# Mutational analysis of a minibinder against a Pseudomonas glutathione S-transferase

The target was a glutathione S-transferase protein from Pseudomonas.

Target sequence: MDQWIDWQATDLNKSWGYAFMSLVRHSVAHQDPDALAAGCRQWNRHMEILDRQLDATGAYVSGSEFSLADIPIGLSVNRWFETPLSHPDFPAVKAYYERLSERPGYRLHGRNGTP

Starting binder sequence: DEKEIEKEIEKIFKEFKKFGLFDEDEVEKKYKKFKKASTDYEAIQKFAKELFKVFEKALKKKKYKKKDREELIEIFEKLFFILEAVMAFILAKQ

Predicted structure:
Amino acid sequence: MDQWIDWQATDLNKSWGYAFMSLVRHSVAHQDPDALAAGCRQWNRHMEILDRQLDATGAYVSGSEFSLADIPIGLSVNRWFETPLSHPDFPAVKAYYERLSERPGYRLHGRNGTP
Amino acid sequence: DEKEIEKEIEKIFKEFKKFGLFDEDEVEKKYKKFKKASTDYEAIQKFAKELFKVFEKALKKKKYKKKDREELIEIFEKLFFILEAVMAFILAKQ
Repeated sequence: MDQWIDWQATDLNKSWGYAFMSLVRHSVAHQDPDALAAGCRQWNRHMEILDRQLDATGAYVSGSEFSLADIPIGLSVNRWFETPLSHPDFPAVKAYYERLSERPGYRLHGRNGTP
Repeated sequence: DEKEIEKEIEKIFKEFKKFGLFDEDEVEKKYKKFKKASTDYEAIQKFAKELFKVFEKALKKKKYKKKDREELIEIFEKLFFILEAVMAFILAKQ
């Protein structure tokens, strides 16, 4: 559980910054096409790691049952889906997003229509 | 927006007091710690992890009724939404 929280807060969160600033905030400082492509590629590489983990567990990030680690991870999944980059087909991540959406707290605070 | 976020965090910490996670002194200490940490990514990350461990320990040791447990988890989801938004904002400025 701590591994996934640490990974989310460091590696995953550092991977989306350029793409988010370019595609969501439209920052003039973040419009270099090569940097944007690299940022999107790096973000998608981290989302692929998550997809493999969720495929292995079949349900939630730490195993078959919801844990507190799914709270920060679920927020990161929503940011990825709500940001207009190219989204590879990550079926375990997509299923996870819908599974979390069955929870009222996630519908209210996590998947709230904003990146 | 900054003032609104701070008000929401203070409100959440007062709810944690209601559930027995914090006493009155701890509410004030954690709120001040949040305000100091909210401009530095490593500080806010460490603060979030500290809160995560407090919440995890409380759920394991304290006997909440099912309704109260579910309500507390939902409050924690709101808290982490705010903390992640602050982390995202700090990272985006770097």

All structures and binding effects described here were inferred by computation, not observed in experiments.

## 1. Tyrosine 41 to phenylalanine

Our model suggested that mutating tyrosine 41 to phenylalanine, in binder helix 3, enhanced recognition of the target. Tyr41 had formed a hydrogen bond to the backbone of target Ala9. Lacking the hydroxyl, the ring lay against target Asn13, and binder Gln45 moved from Ala9 to form a hydrogen bond with that same asparagine. This rearrangement may have outweighed the lost bond. The mutant became the reference, the best design so far and the basis for further mutations.

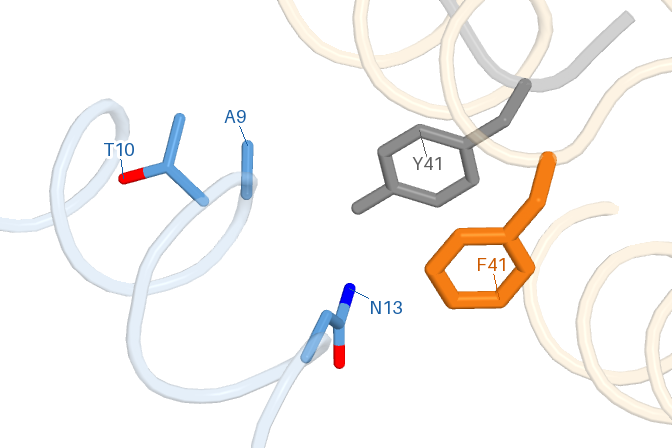
Tyrosine 41 (gray) to phenylalanine (orange), with target Ala9, Thr10 and Asn13 in blue. Dashes in these pictures mark polar contacts in a single prediction; only those that persist from model to model count as bonds in the text.

## 2. Glutamate 77 to threonine and alanine 88 to valine

With glutamate 77 to threonine and alanine 88 to valine, both in helix 4, predicted binding went down. Threonine lost the glutamate's salt bridge to target Arg103 and its hydrogen bond to the backbone of target Tyr106. Valine extended a contact with target Phe20 to Trp16 and Arg25. The polar losses were a plausible cause, although this mutant did not separate the two mutations. Neither was kept.

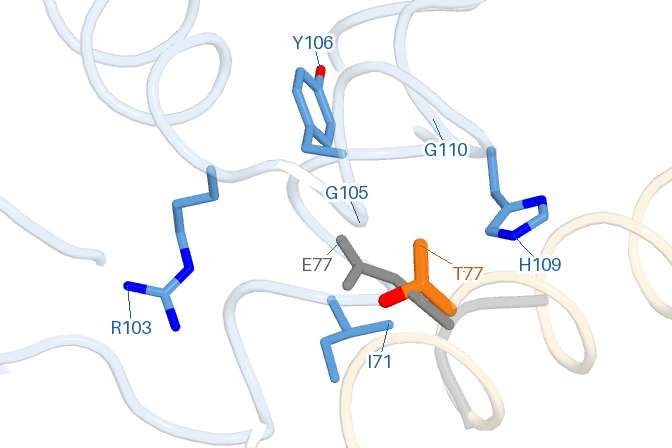
Glutamate 77 to threonine, near target Ile71, Arg103 and Tyr106.

## 3. Positions 74, 81 and 92

According to the prediction, glutamate 74 to glutamine, phenylalanine 81 to isoleucine and alanine 92 to valine made the binder far worse at holding the target. Along helix 4, position 74 let go of target Gly105, position 81 traded target Asn112 for His109, and Val92 reached target Arg25. Binder Glu77 also lost its bond to the target backbone. These modest changes did not clearly explain so large a decline, and the reference stood.

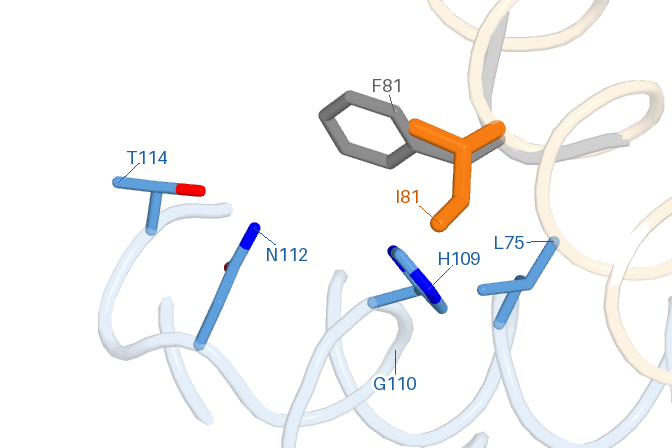
Phenylalanine 81 to isoleucine, among target Leu75, His109 and Asn112.

## 4. Lysine 49 to phenylalanine

Lysine 49 to phenylalanine, in helix 3, probably impaired binding, as modelled. The ring touched target Ile5, Asp6 and Ala9 but could not replace the lysine's salt bridge to Asp6, and binder Lys53 lost its own bridge to that residue. Added hydrophobic contact apparently did not compensate for depriving a carboxylate of its positive partners. Lys49 was retained.

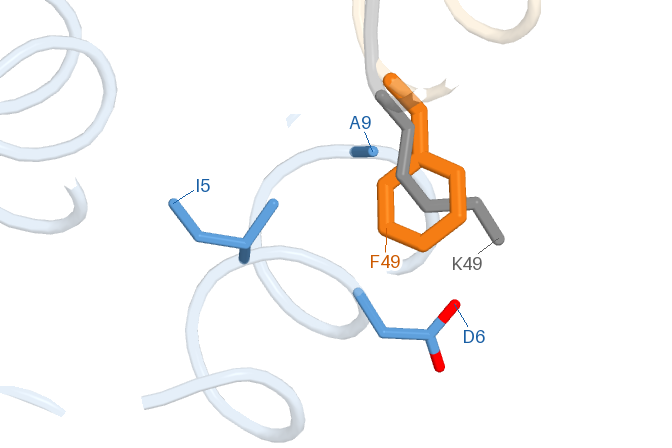
Lysine 49 to phenylalanine, beside target Ile5, Asp6 and Ala9.

## 5. Positions 41, 52 and 73

Carrying phenylalanine 41 to leucine, phenylalanine 52 to leucine and isoleucine 73 to phenylalanine, the binder was expected to attach less firmly. In helix 3, Leu41 made no lasting contact, Leu52 no longer reached target Ala69, and Gln45 lost its hydrogen bond to target Asn13. Phe73, in helix 4, met target Phe66 and Leu68. The losses along helix 3 may have dominated, but no single mutation could be blamed. All were discarded.

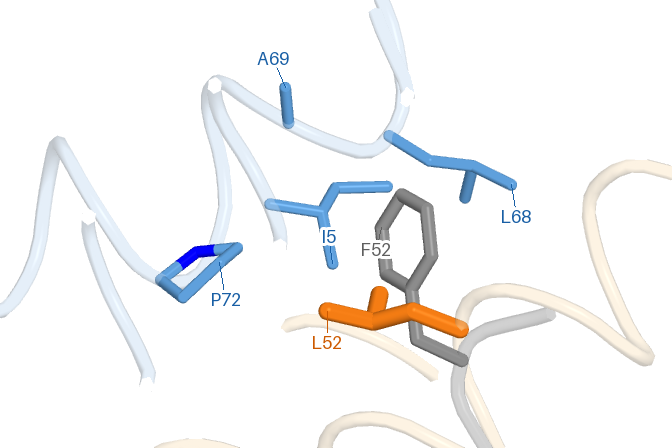
Phenylalanine 52 to leucine, with target Ile5, Leu68, Ala69 and Pro72.

## 6. Alanine 88 to aspartate

Against the target, the alanine 88 to aspartate mutant was predicted to perform worse than the reference. Asp88 stayed against target Phe20 and formed salt bridges with target Arg25 and Arg79. However, binder Glu84 lost hydrogen bonds to target Gln8 and Arg79, and binder Phe81 left target Leu75. A second carboxylate one turn from Glu84 may have disturbed that neighbour, and stripping water from a charge beside an aromatic ring is costly. Ala88 remained.

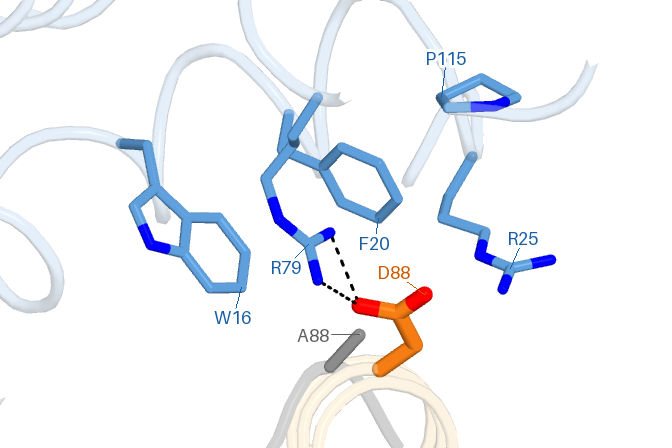
Alanine 88 to aspartate, near target Phe20, Arg25 and Arg79.

## 7. Positions 84, 87 and 92

Our model suggested that glutamate 84 to serine, methionine 87 to alanine and alanine 92 to glutamate together enhanced recognition. Ser84 gave up the glutamate's bonds to target Gln8 and Asn13, and held target Arg79 by hydrogen bonding without a salt bridge. Position 87 only grazed the target before and after. Glu92 kept contact with target Met21 and added a salt bridge to target Arg25. The negative charge may have been better placed farther along helix 4, though the individual contributions were unresolved. This mutant became the reference.

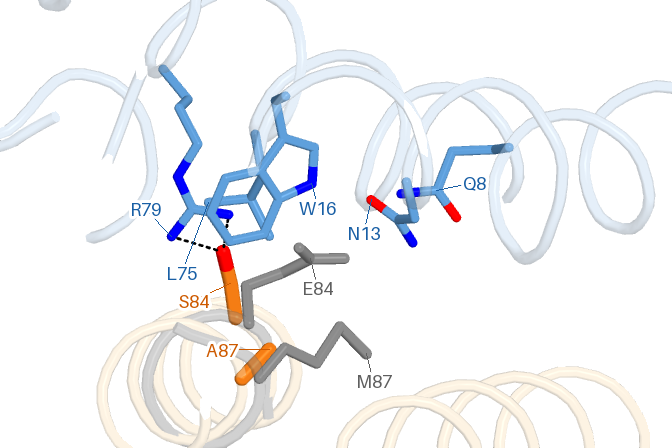
Glutamate 84 to serine and methionine 87 to alanine, with target Gln8, Asn13, Trp16 and Arg79.

## 8. Lysine 78 to methionine

With lysine 78 to methionine, in helix 4, computed binding fell sharply. Lys78 had rested against target His109, whereas methionine lay against target Pro104 and Gly105, and the whole binder shifted. In helix 3, Phe41 parted from target Trp16 and Gln45 from target Asn13. The lysine therefore seemed to help set the binder's position, and it was retained.

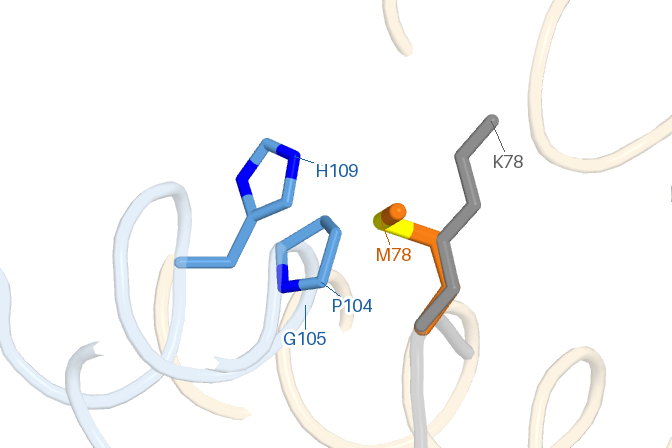
Lysine 78 to methionine near target Pro104, Gly105 and His109, with the old binder superimposed on the new pose.

## 9. Phenylalanine 41 to asparagine and glutamine 45 to leucine

According to the prediction, phenylalanine 41 to asparagine with glutamine 45 to leucine made the binder far worse at holding the target. In the reference, Phe41 had touched target Asn13 and Trp16, and Gln45 had hydrogen-bonded to Asn13. The mutant could not be placed reliably on the target, so its contacts were unknown. Removing both the aromatic ring and the glutamine amide may have cost helix 3 an anchor. The pair was rejected.

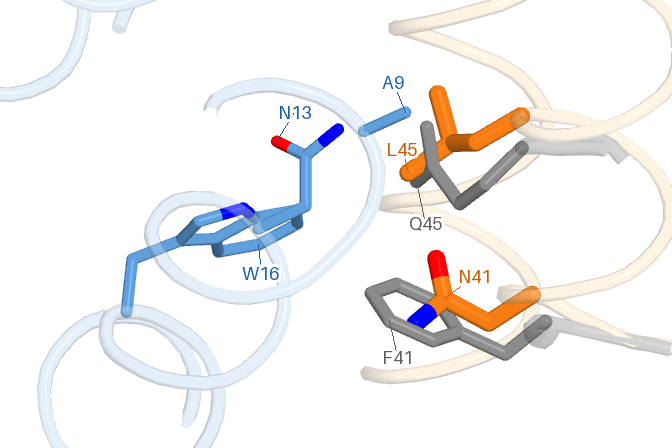
Phenylalanine 41 to asparagine and glutamine 45 to leucine, overlaid on the earlier design's pose beside target Ala9, Asn13 and Trp16.

## 10. Glutamate 77 to threonine

On its own, glutamate 77 to threonine probably impaired binding, judging from the model. Threonine still touched target Ile71 but lost the salt bridge to Arg103, the backbone bond to Tyr106 and contact with Gly105 and His109. This part of the target appeared to need the reach and charge of glutamate, which stayed in the reference.

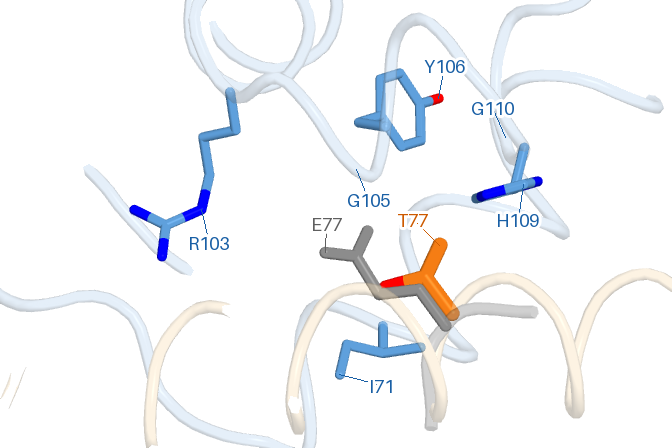
Glutamate 77 to threonine, with target Ile71, Arg103, Gly105, Tyr106 and His109.

## 11. Phenylalanine 81 to lysine

Carrying phenylalanine 81 to lysine, the binder was expected to attach more firmly. Lysine preserved the ring's contacts with target Leu75 and His109, and added hydrogen bonds to target Asn112 and Thr114 and to the backbone of Gly110 and Thr114. A flexible hydrocarbon stem with a polar tip seemed to suit a site where nonpolar surface bordered a polar loop. The mutant became the reference.

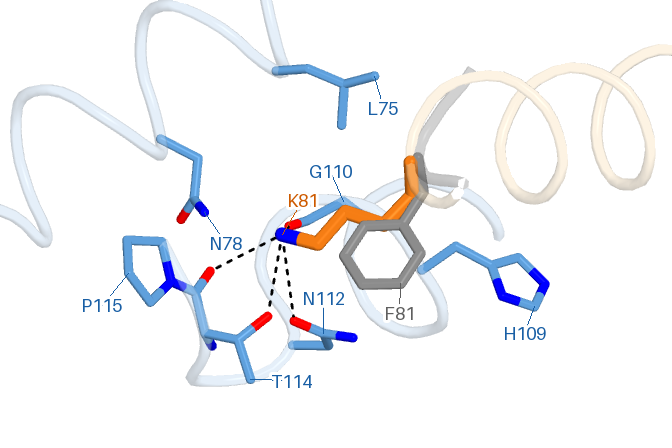
Phenylalanine 81 to lysine, among target Leu75, His109, Gly110, Asn112 and Thr114.

## 12. Phenylalanine 52 to isoleucine and phenylalanine 80 to methionine

The mutant combining phenylalanine 52 to isoleucine and phenylalanine 80 to methionine was predicted to perform better than the reference. Ile52, in helix 3, kept target Ile5 and Pro72 but released Leu68 and Ala69. Position 80, in helix 4, moved from target Pro72 to Ile71. The contacts did not explain the gain, although smaller nonpolar side chains may have fitted this patch more easily than two rings. Both mutations were carried forward.

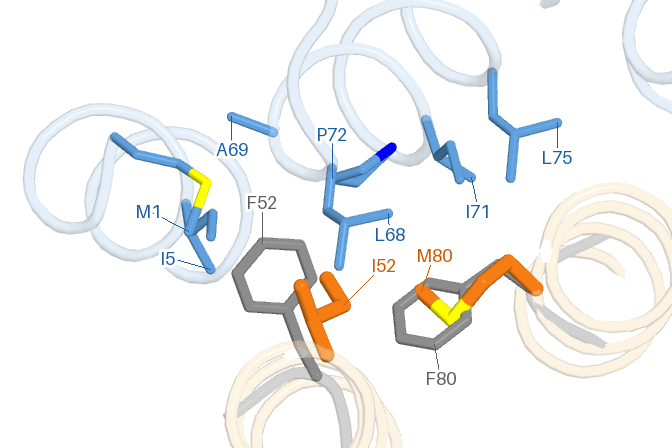
Phenylalanine 52 to isoleucine and phenylalanine 80 to methionine, with target Ile5, Leu68, Ile71 and Pro72.

## 13. Positions 55, 88 and 91

Our model suggested that phenylalanine 55 to tyrosine, alanine 88 to valine and leucine 91 to glutamate hindered recognition. Tyr55, in helix 3, kept its predecessor's contact with target Leu68. In helix 4, Val88 spread onto target Trp16 and Arg25, while Glu91 lost Trp16 and retained only Met21. A charge on this nonpolar target surface was a possible cause, as was crowding by valine. None of the mutations was adopted.

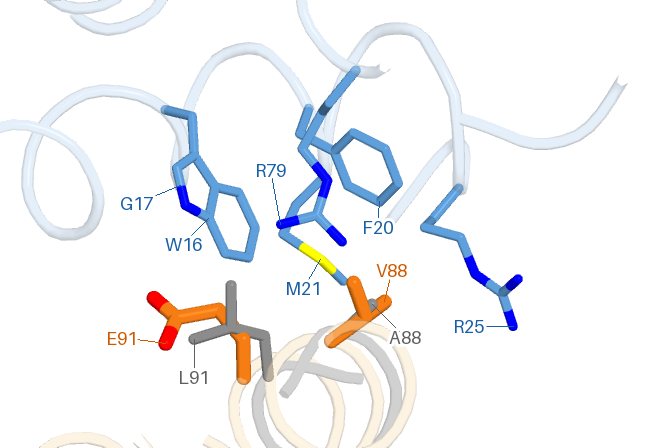
Alanine 88 to valine and leucine 91 to glutamate, near target Trp16, Phe20, Met21 and Arg25.

## 14. Lysine 78 to methionine and leucine 83 to arginine

With lysine 78 to methionine and leucine 83 to arginine, predicted binding dropped steeply. Met78 stayed against target His109, and Arg83 formed a hydrogen bond to target Gln8 from a helix 4 position that had lacked stable contact. Yet binder Phe41 again lost target Trp16, and binder Gln45 lost target Asn13. Because Met78 alone had caused the same distant losses, it was the likelier cause. The reference was unchanged.

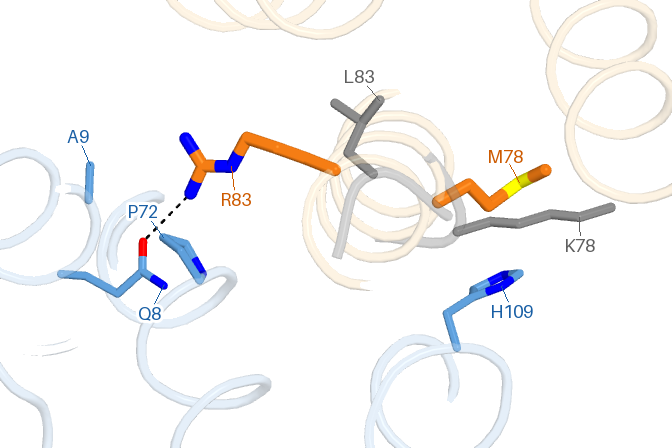
Lysine 78 to methionine and leucine 83 to arginine, with target Gln8, Ala9, Pro72 and His109.

## 15. Positions 52, 77 and 91

According to the prediction, isoleucine 52 to asparagine, glutamate 77 to threonine and leucine 91 to glutamate made the binder much worse at holding the target. Asn52 bonded to the backbone of target Leu68 but brought an amide into hydrophobic surroundings. Thr77 lacked the links to target Arg103 and Tyr106, and Glu91 left target Trp16, merely brushing Gly17 and Met21. Several penalties may have accumulated, and the mutant was discarded.

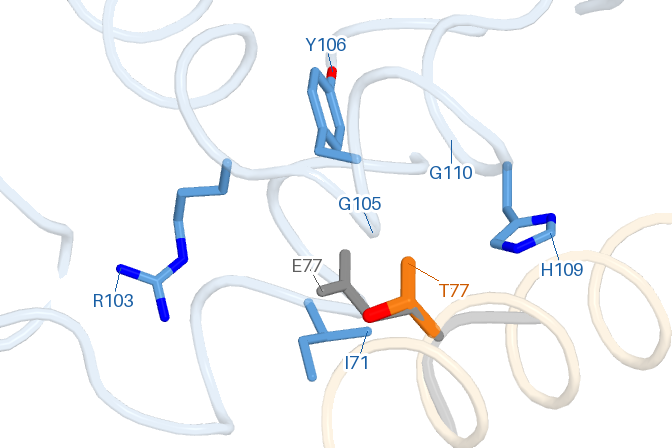
Glutamate 77 to threonine, beside target Ile71, Arg103, Gly105 and Tyr106.

## 16. Alanine 85 to glutamine

Alanine 85 to glutamine, in helix 4, probably made little difference to modelled binding. Alanine had scarcely reached target Arg79. Glutamine gained a hydrogen bond to the backbone of target Pro115, but binder Ser84 lost its side-chain bond to Arg79, so gain and loss may have cancelled. Ala85 was kept.

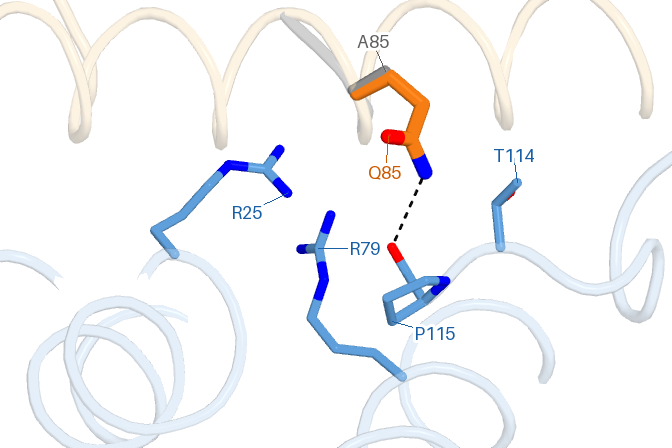
Alanine 85 to glutamine, near target Arg25, Arg79, Thr114 and Pro115.

## 17. Positions 45, 49 and 81

Carrying glutamine 45 to asparagine, lysine 49 to arginine and lysine 81 to alanine, the binder was expected to attach about as firmly as the reference. The conservative mutations preserved the hydrogen bond to target Asn13 and the salt bridge to target Asp6. Ala81 touched only target His109 and lost all the lysine's hydrogen bonds, so the contacts did not account for the tie. Either the other mutations compensated, or the earlier gain at position 81 owed more to removing phenylalanine than to those bonds. The reference stood.

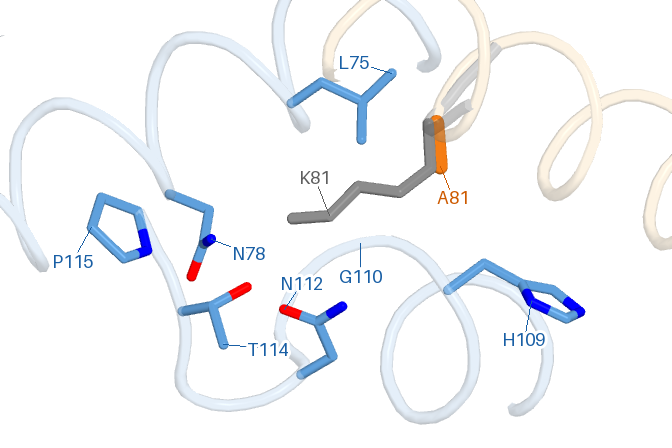
Lysine 81 to alanine, among target Leu75, His109, Gly110, Asn112 and Thr114.

## 18. Glutamate 77 to threonine and leucine 91 to glutamate

The mutant with glutamate 77 to threonine and leucine 91 to glutamate was predicted to perform worse than the reference. Thr77 again forfeited the bonds to target Arg103 and Tyr106, while Glu91 kept target Met21 but lost Trp16. Since threonine alone had been unfavorable, any added cost from Glu91 remained uncertain. Neither mutation was kept.

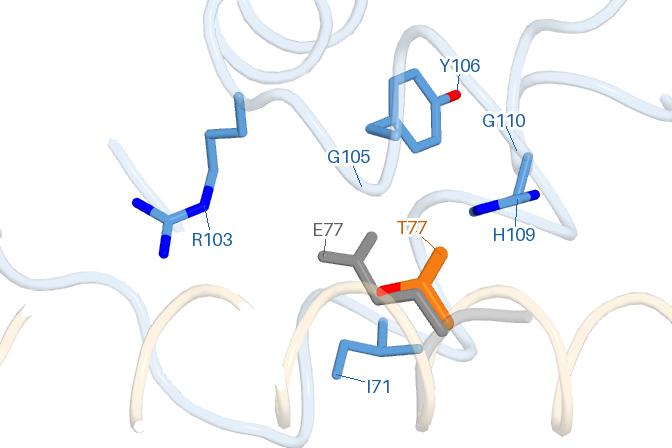
Glutamate 77 to threonine, shown with target Ile71, Arg103 and Tyr106.

## The resulting design and the target's preferences

The best design was mutant 12, predicted to bind far better than the starting binder. It carried tyrosine 41 to phenylalanine, phenylalanine 52 to isoleucine, phenylalanine 80 to methionine, phenylalanine 81 to lysine, glutamate 84 to serine, methionine 87 to alanine and alanine 92 to glutamate.

Final binder sequence: DEKEIEKEIEKIFKEFKKFGLFDEDEVEKKYKKFKKASTDFEAIQKFAKELIKVFEKALKKKKYKKKDREELIEIFEKLMKILSAVAAFILEKQ

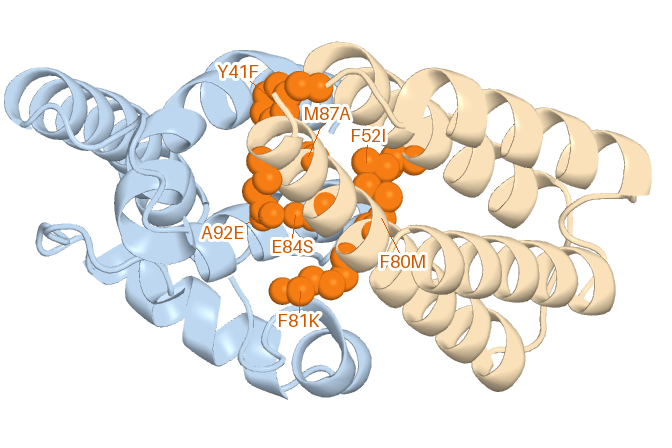
The final complex, with the target in pale blue, the binder in pale orange and side chains that differ from the start as orange spheres.

Binder helices 3 and 4 carried the confidently modelled interface. On helix 3, the predictions favored phenylalanine at 41 against target Trp16, an amide at 45 for target Asn13, and a positive charge at 49 for target Asp6. Moderately sized nonpolar residues at 52 and 80 were favored as a pair over target Ile5, Ile71 and Pro72.

On helix 4, the predictions favored glutamate at 77 for target Arg103 and the Tyr106 backbone, and lysine at 78 beside target His109. Lysine was preferred to phenylalanine at 81, although its hydrogen bonds may have been dispensable. Serine at 84 near target Arg79, alanine at 87 and glutamate at 92 near target Arg25 were favored as a group. Alanine at 88 and leucine at 91 remained the preferred partners for target Trp16, Phe20 and Met21, though Leu91 was only replaced in combinations.

The clearest residues to avoid were phenylalanine at 49, threonine at 77, methionine at 78 and aspartate at 88, along with asparagine at 41 paired with leucine at 45. Glutamate at 91 and asparagine at 52 appeared only in disfavored combinations.